Client: What is the starting design, and how does it sit on its target?

Consultant: It is a nanobody against a putative restriction endonuclease domain-containing protein from Cryptosporangium, possibly just one domain of it. All structures and binding effects here come from computation, not measurement.

Client: The target sequence is MTAIVGFESLSARPGPFGWTDDMLAEIPEGVRYEIEDGHLIVTPQPIPWHQDAGFIVTAALRENCPRDLIALYECEIRVLNDAGHIVQRRIPDVMVLPRALRERDAERGWIQPNEVPVAAEIVSTGSRVADRITKVGVYAEWGVGLYLRIEREPSVALYEYRLDPVTKTYLTPVEHAEVFETDDPYPIRIELAALR

The starting nanobody is QVQLQESGGGLVQAGGSLRLSCAASGSTISSLNQGWYRQAPGKEREFVAAIRTSGITSYADSVKGRFTISRDNAKNTVYLQMNSLKPEDTAVYYCAVSGDNPYGKVYWGQGTQVTVSS

The two are predicted to dock like this:
């Protein structure tokens, strides 16, 4: 057993209080985690297939990316409450964002939800259906215009979510089994055979 | 407070065209996301088209290539140009707007009837 015991007690702090940087410093180095509505969620190391899929999707999103945008693997997004405490800390598998935001850090401010036009999640084998539904709602609230959810089982499939920007909800997702191709927000093509 | 007034609905033959207007007061439309929705009798309200504050547009698959959303900032008005109309486009059409705040209120118009005869 690693030194994870201490932050299990921290995961019992749900809700609007949020997390300070001092509280985050107590989390053992090397632990992968997100913060969902103030709840700390420890995430497992991705298996090699997941890492490979992340690379493939990132490369596909970069292929015809406009010069003012960039696709990045595992960038951190933070949402703060009014007290300045972290209530969301999410690390989408892949995101497209303005290239200028490559310079963001603790002093310049973290990447914000409204700065991400495209996000992609490669679903882990252990993910629950409820967690998938929650993430869809979160990305819609963040204004992510295109959200791609990629499933491995029972066969590789990509679910395309397009945002209604007025209601902040996604339209009925479109399933793709062989190839995803679009010109919006820019030319994107993902060959699903490469993910098998 | 934002108030919306739709106009331009009516009766039209299949293959025809209509242009809906949605005039806004109480806020500048360039600062709002704007959308068009429709509801046929006995059916749920469905998304038709939207234009973001950035000017980026989106459309339901059923209307792509036939409908065009646009806005005129000087007139504080958003439009829906509907071409090649079909009987299945028959519905009450609603305009709606919201700011970029994800928890902000959505403001709805009262709706305008579009009827497409075969």
């Amino acid at each position: 057993m690693t030194a994870i015991v201490g932050f299990e007690s921290l995961s019992a702090r749900p809700g609007p209080f949020g997390w300070t940087d001092d509280m985050l410093a107590e989390i053992p180095e090397g632990v992968r985690y997100e913060i969902e509505d103030g709840h700390l969620i420890v995430t497992p190391q991705p298996i090699p297939w997941h890492q490979d899929a992340g690379f493939i999707v990132t490369a596909a999103l970069r292929e015809n990316c406009p010069r003012d945008l960039i696709a990045l693997y595992e960038c951190e997004i933070r949402v703060l409450n009014d007290a300045g405490h972290i209530v969301q800390r999410r690390i989408p598998d892949v995101m497209v964002l303005p290239r200028a935001l490559r310079e963001r850090d603790a002093e310049r401010g973290w990447i914000q939800p409204n700065e991400v036009p495209v996000a992609a999640e490669i679903v882990s084998t252990g993910s629950r259906v409820a967690d998938r539904i929650t993430k869809v709602g979160v990305y819609a609230e963040w204004g992510v215009g295109l959200y791609l959810r990629i499933e491995r089982e029972p066969s590789v499939a990509l679910y395309e979510y397009r945002l209604d920007p007025v209601t902040k909800t996604y339209l009925t997702p479109v399933e793709h089994a062989e190839v995803f191709e679009t010109d919006d927000p820019y030319p994107i093509r993902i060959e699903l055979a490469a993910l098998r | 407070q934002v108030q919306l007034q739709e106009s331009g609905g009516g009766l039209v033959q299949a293959g025809g065209s209509l242009r809906l207007s949605c005039a806004a007061s109480g806020s500048t439309i360039s600062s709002l996301n704007q959308g068009w929705y429709r509801q046929a009798p006995g059916k749920e309200r469905e998304f038709v088209a939207a234009i973001r504050t950035s000017g980026i547009t989106s459309y339901a698959d059923s209307v792509k290539g036939r409908f065009t959303i646009s806005r005129d900032n000087a007139k504080n008005t958003v439009y829906l140009q509907m071409n090649s109309l079909k009987p299945e486009d028959t519905a009450v059409y609603y305009c709606a707007v919201s700011g970029d705040n994800p928890y902000g209120k959505v403001y709805w118009g009262q709706g305008t009837q579009v009827t497409v005869s075969s």

Which parts meet?

Consultant: Numbering sequentially along each chain, the nanobody mainly grips the target's D164 to K168. Its N33, A50 and R52 rest on P165, while N33, S98 and V106 cover V166. Framework residues join in: Y37 hydrogen-bonds to D164, F47 lies against D164 and L171, and W108 meets T167. Each trial is compared with the parent, the best design so far.

Client: The first trial combines the nanobody replacements G35F, S98I and G99E. What happens?

Consultant: In the parent, G35 grazes the target's V166, S98 hydrogen-bonds to the V166 backbone and K168, and the G99 backbone also bonds to K168. The predicted effect is strongly negative, and no reliable pose emerges. Crowding or lost hydrogen bonds could be responsible, but the replacements cannot be judged separately.

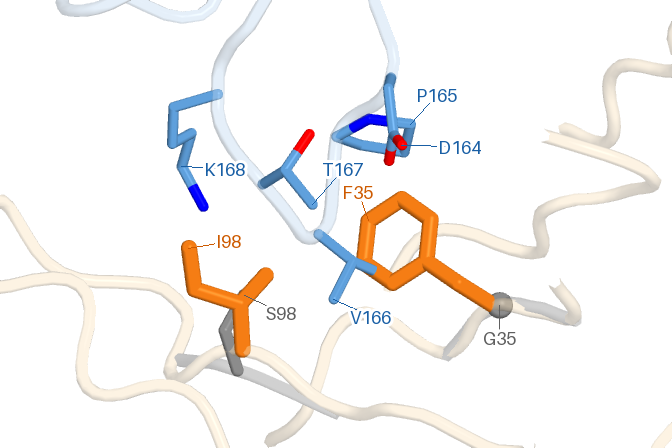
S98I and G35F overlaid on the parent's pose near target residues D164 to K168, with old side chains gray, new ones orange and the target's residues blue. Throughout, dashed lines are the polar contacts of just the one model drawn; some don't hold up in repeat predictions, and the text doesn't count them.

Client: What about N33W, Q34I and Y103K?

Consultant: N33 rests on the target's P165 and V166, while Q34 only brushes V166 and Y103 brushes E141. The modelled interaction gets much weaker, leaving the nanobody's placement uncertain. Tryptophan may be too bulky beside P165, though either companion could be to blame.

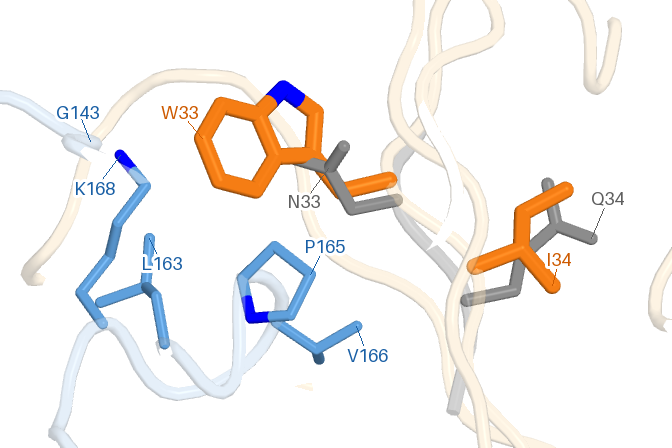
N33W and Q34I with target residues G143, L163, P165, V166 and K168.

Client: And S98Y, G99Q and V106S?

Consultant: These CDR3 positions supply hydrogen bonds to the target's V166 and K168, and V106 adds nonpolar contact with V166. Together the replacements have a large negative predicted effect. There is no dependable pose to inspect, but losing both glycine's flexibility and valine's hydrophobic surface may unsettle the loop.

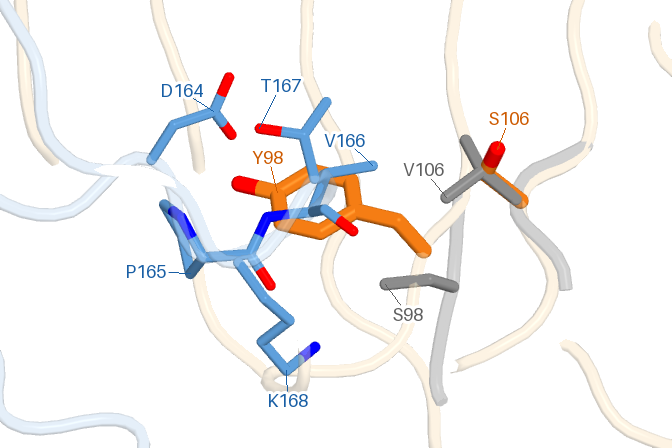
S98Y and V106S overlaid on the parent's pose beside target residues D164 to K168.

Client: What does Q34V do alone?

Consultant: Q34, in CDR1, makes only glancing contact with the target's V166. The modelled interaction gets much stronger, and this becomes the parent. Valine touches V166 just as lightly, and the nanobody's Y37 loses contact with T167, so contacts don't explain the gain. Perhaps a small hydrophobic side chain steadies the nanobody's own fold.

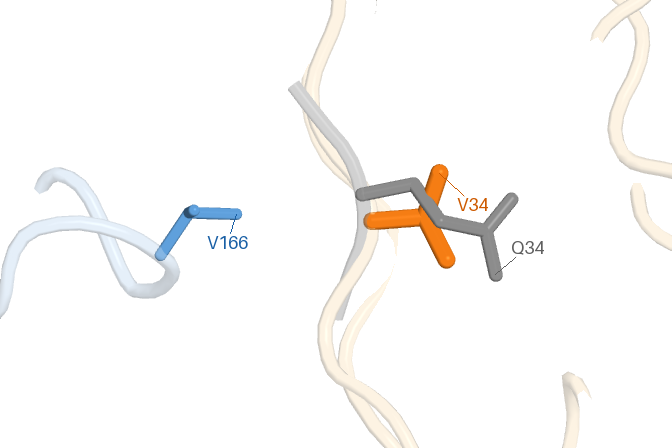
Q34V beside the target's V166.

Client: How does A50F fare?

Consultant: A50, in CDR2, sits against the target's P165. The predicted effect is sharply negative, with no trustworthy pose. Aromatic rings often pair well with proline, but this space probably cannot take one so large and rigid.

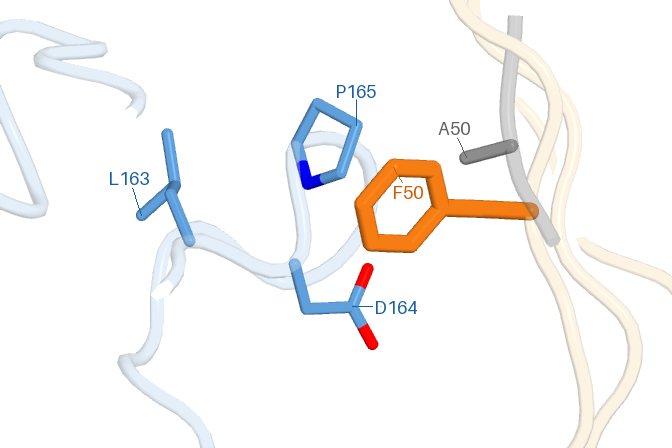
A50F with target residues L163, D164 and P165.

Client: Suppose we combine A50L, S58Y and S98R?

Consultant: A50 contacts the target's P165, S58 skims L163 and P165, and S98 bonds to V166 and K168. The modelled interaction gets stronger, so all three are carried forward.

The pose shifts. L50 stays on P165, while Y58 hydrogen-bonds to the target's R162 and D184 and lies against R162 and L171. R98 bonds to the backbone of P165 and V166 and runs alongside V166 and K168. The nanobody's R52 trades its bond to the G143 backbone for a salt bridge with D184, and Y37 gains contact with V166 and T167, although N33 lets go of V166 and G99 of K168. The longer side chains seem to reach more of the target, but this trial cannot apportion credit.

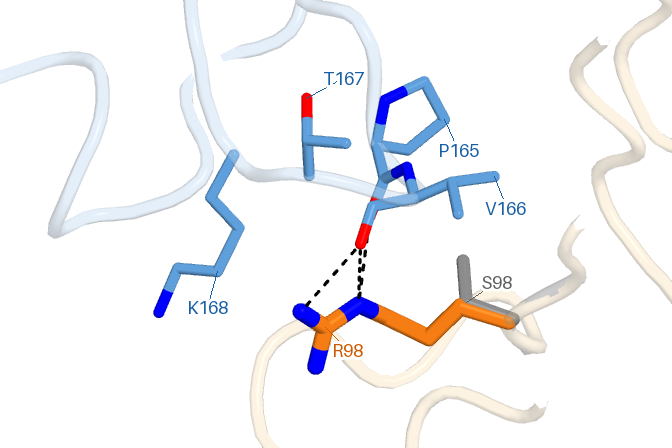
S98R beside target residues P165 to K168, with the old nanobody overlaid on the new pose.

Client: What comes of L50A, R52D and R98G?

Consultant: L50 covers the target's P165, R52 pairs with D184, and R98 holds the backbone of P165 and V166. The predicted effect is heavily negative. The nanobody lands elsewhere, with A50 on the target's P16 and F17, D52 on P16, and G98 just reaching F17. Trimming two side chains and putting a negative charge opposite D184 plausibly makes the original site unattractive.

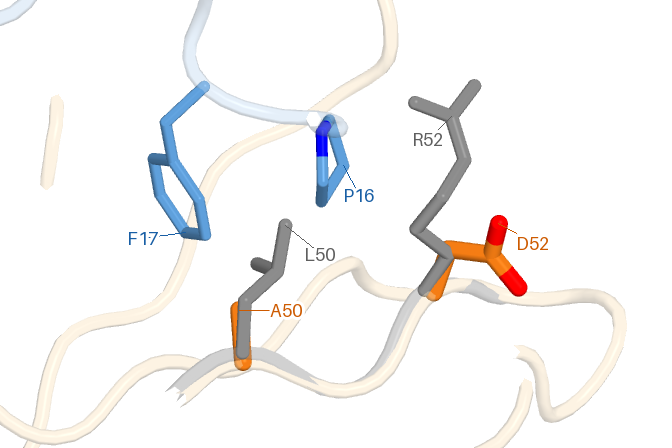
L50A and R52D near the target's P16 and F17, with the old nanobody overlaid on the new pose.

Client: And I56V?

Consultant: I56, in CDR2, leans on the target's D184. The predicted effect is about neutral, and the parent stays. Valine keeps that contact, suggesting isoleucine's extra carbon adds little.

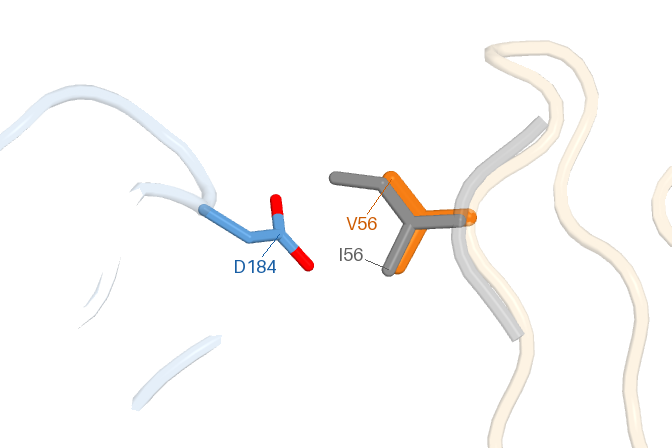
I56V beside the target's D184.

Client: What about V34T?

Consultant: V34 hardly reaches the target's V166. The modelled interaction gets far weaker, and no pose can be trusted. Threonine is shaped like valine but has a hydroxyl in place of a methyl. Since polar glutamine also fares poorly here, the position probably needs hydrophobicity, perhaps for packing within the nanobody.

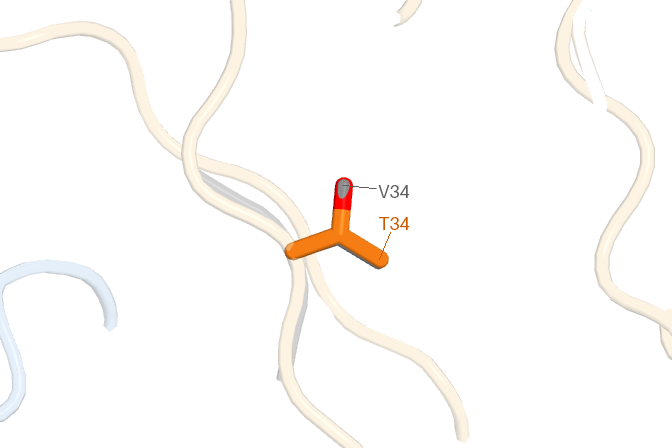
V34T overlaid on the parent's pose, with no target residue close enough to draw.

Client: What if L50A is made by itself?

Consultant: L50 lies on the target's P165. Shortening it has a strongly negative predicted effect. Alanine still reaches P165, but the pose shifts, and the nanobody loses Y37's contact with V166, Y58's hydrogen bond to R162 and R98's packing against K168. Leucine apparently acts as a spacer that positions its neighbours, filling more room than alanine without phenylalanine's bulk.

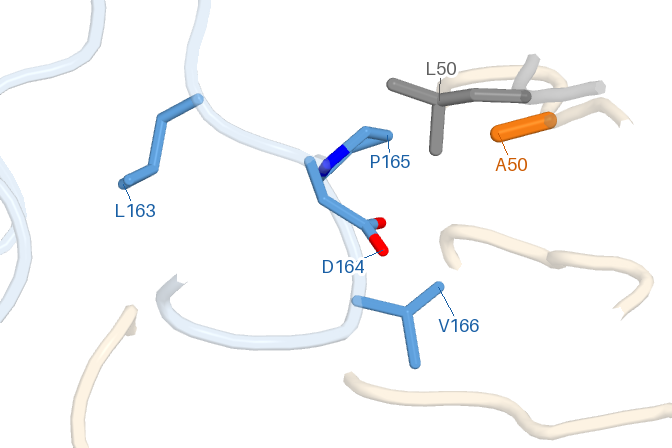
L50A with target residues L163 to V166.

Client: How about N33V, Y58D and Y103N?

Consultant: N33 touches the target's P165, Y58 engages R162, L171 and D184, and Y103 now rests on N114. The modelled interaction gets much weaker, with no convincing placement. Aspartate at 58 removes the ring and could repel D184, but the other replacements may matter too.

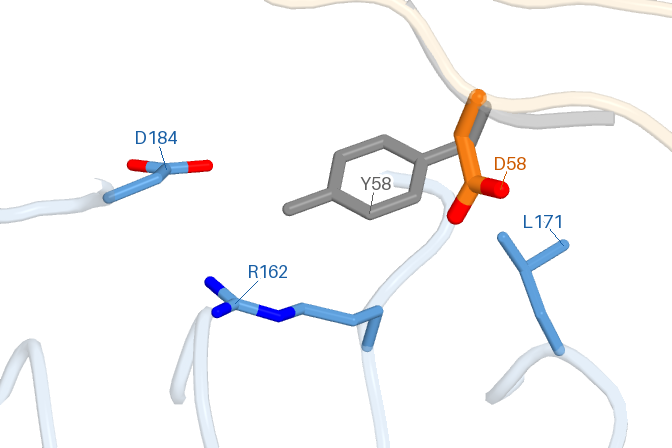
Y58D with target residues R162, L171 and D184.

Client: What does R52K do?

Consultant: R52 forms a salt bridge with the target's D184. The predicted effect is positive, making this the new parent. Lysine keeps the bridge, so the contacts alone don't account for the difference. Its smaller charged tip may simply fit better.

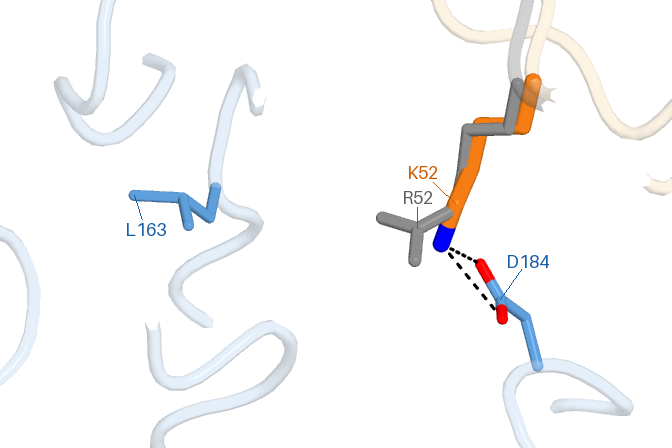
R52K with the target's L163 and D184.

Client: And Y58L?

Consultant: Y58 hydrogen-bonds to the target's R162 and D184, with its ring against R162 and L171. The modelled interaction gets weaker. Leucine only grazes L163 and L171, although the nanobody's L50 picks up V166. A shorter, nonpolar side chain cannot supply tyrosine's hydrogen bonds, which likely explains the loss.

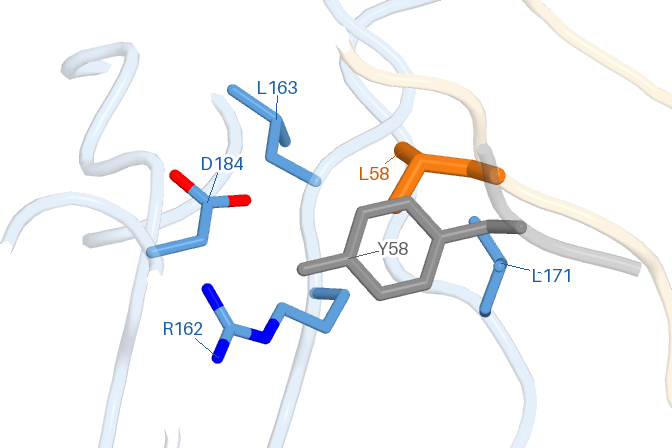
Y58L with target residues R162, L163, L171 and D184.

Client: What about Y58Q?

Consultant: This replaces the same tyrosine spanning the target's R162, L171 and D184. The predicted effect is negative and large. Glutamine keeps contact with L171 but bonds to neither charged residue. Polarity alone seems insufficient, as the site appears to need tyrosine's reach and flat ring too.

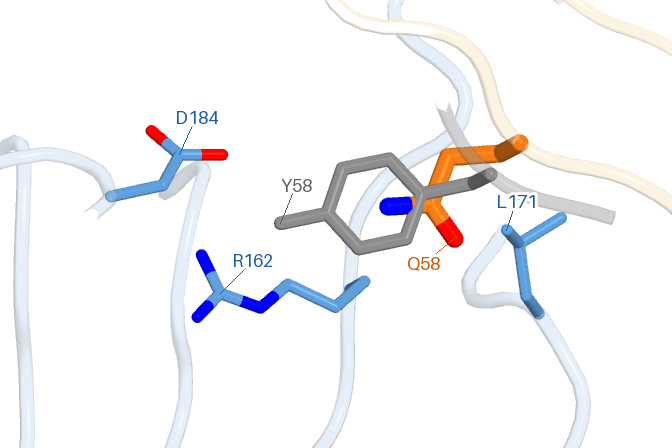
Y58Q with target residues R162, L171 and D184.

Client: What happens with N33R, G35P and Y103F?

Consultant: N33 sits on the target's P165, G35 skims V166, and Y103 lightly touches N114 and K168. The modelled interaction gets far weaker, without a reliable pose. Proline could distort the nanobody's strand at 35, but its effect is not isolated.

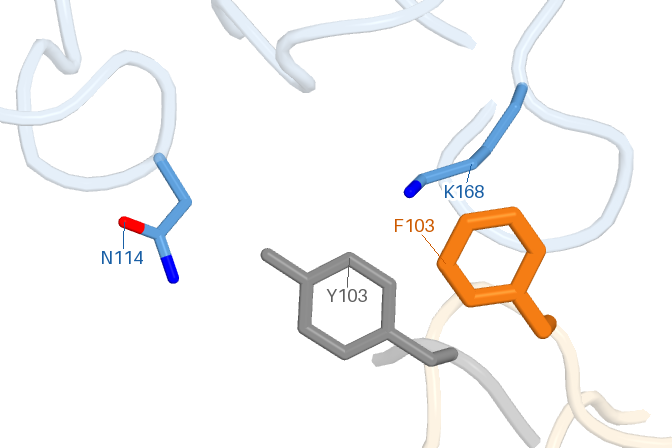
Y103F overlaid on the parent's pose near the target's N114 and K168.

Client: Which design is best overall?

Consultant: The one carrying Q34V, A50L, R52K, S58Y and S98R. Its modelled interaction is much stronger than the starting design's, and its interface is confidently predicted. Its sequence is QVQLQESGGGLVQAGGSLRLSCAASGSTISSLNVGWYRQAPGKEREFVALIKTSGITYYADSVKGRFTISRDNAKNTVYLQMNSLKPEDTAVYYCAVRGDNPYGKVYWGQGTQVTVSS

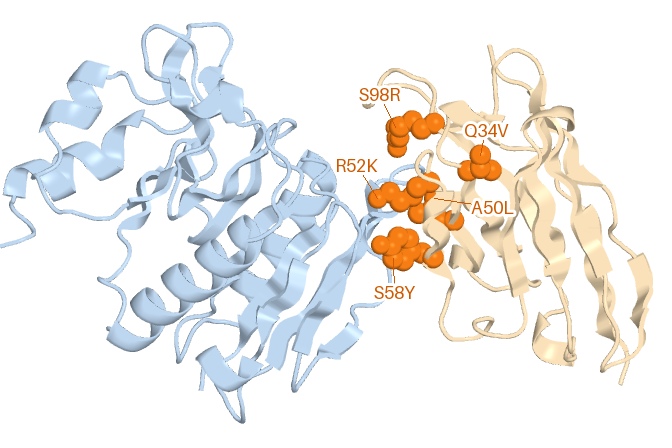
The final complex, with the target pale blue, the nanobody pale orange and the side chains that differ from the start as orange spheres.

Client: So what does this target want from a binder?

Consultant: The predictions favor a close fit around the target's D164 to K168, extended to R162, L171 and D184. On the nanobody, that means medium-sized, hydrophobic leucine at 50 against P165, tyrosine at 58 spanning R162 and D184, and a positive charge at 52 facing D184, preferably lysine. Valine is favored at 34 despite scant target contact, and either isoleucine or valine serves at 56. R98 holds the target's backbone, while Y37, F47 and V106 cover D164, V166 and L171, though none of these is tested alone.

The predictions disfavor polar residues at 34, alanine or phenylalanine at 50, and leucine or glutamine at 58. Combinations that alter N33, G35 or G99, or put aspartate near the target's D184, also fare poorly, although the individual causes remain uncertain.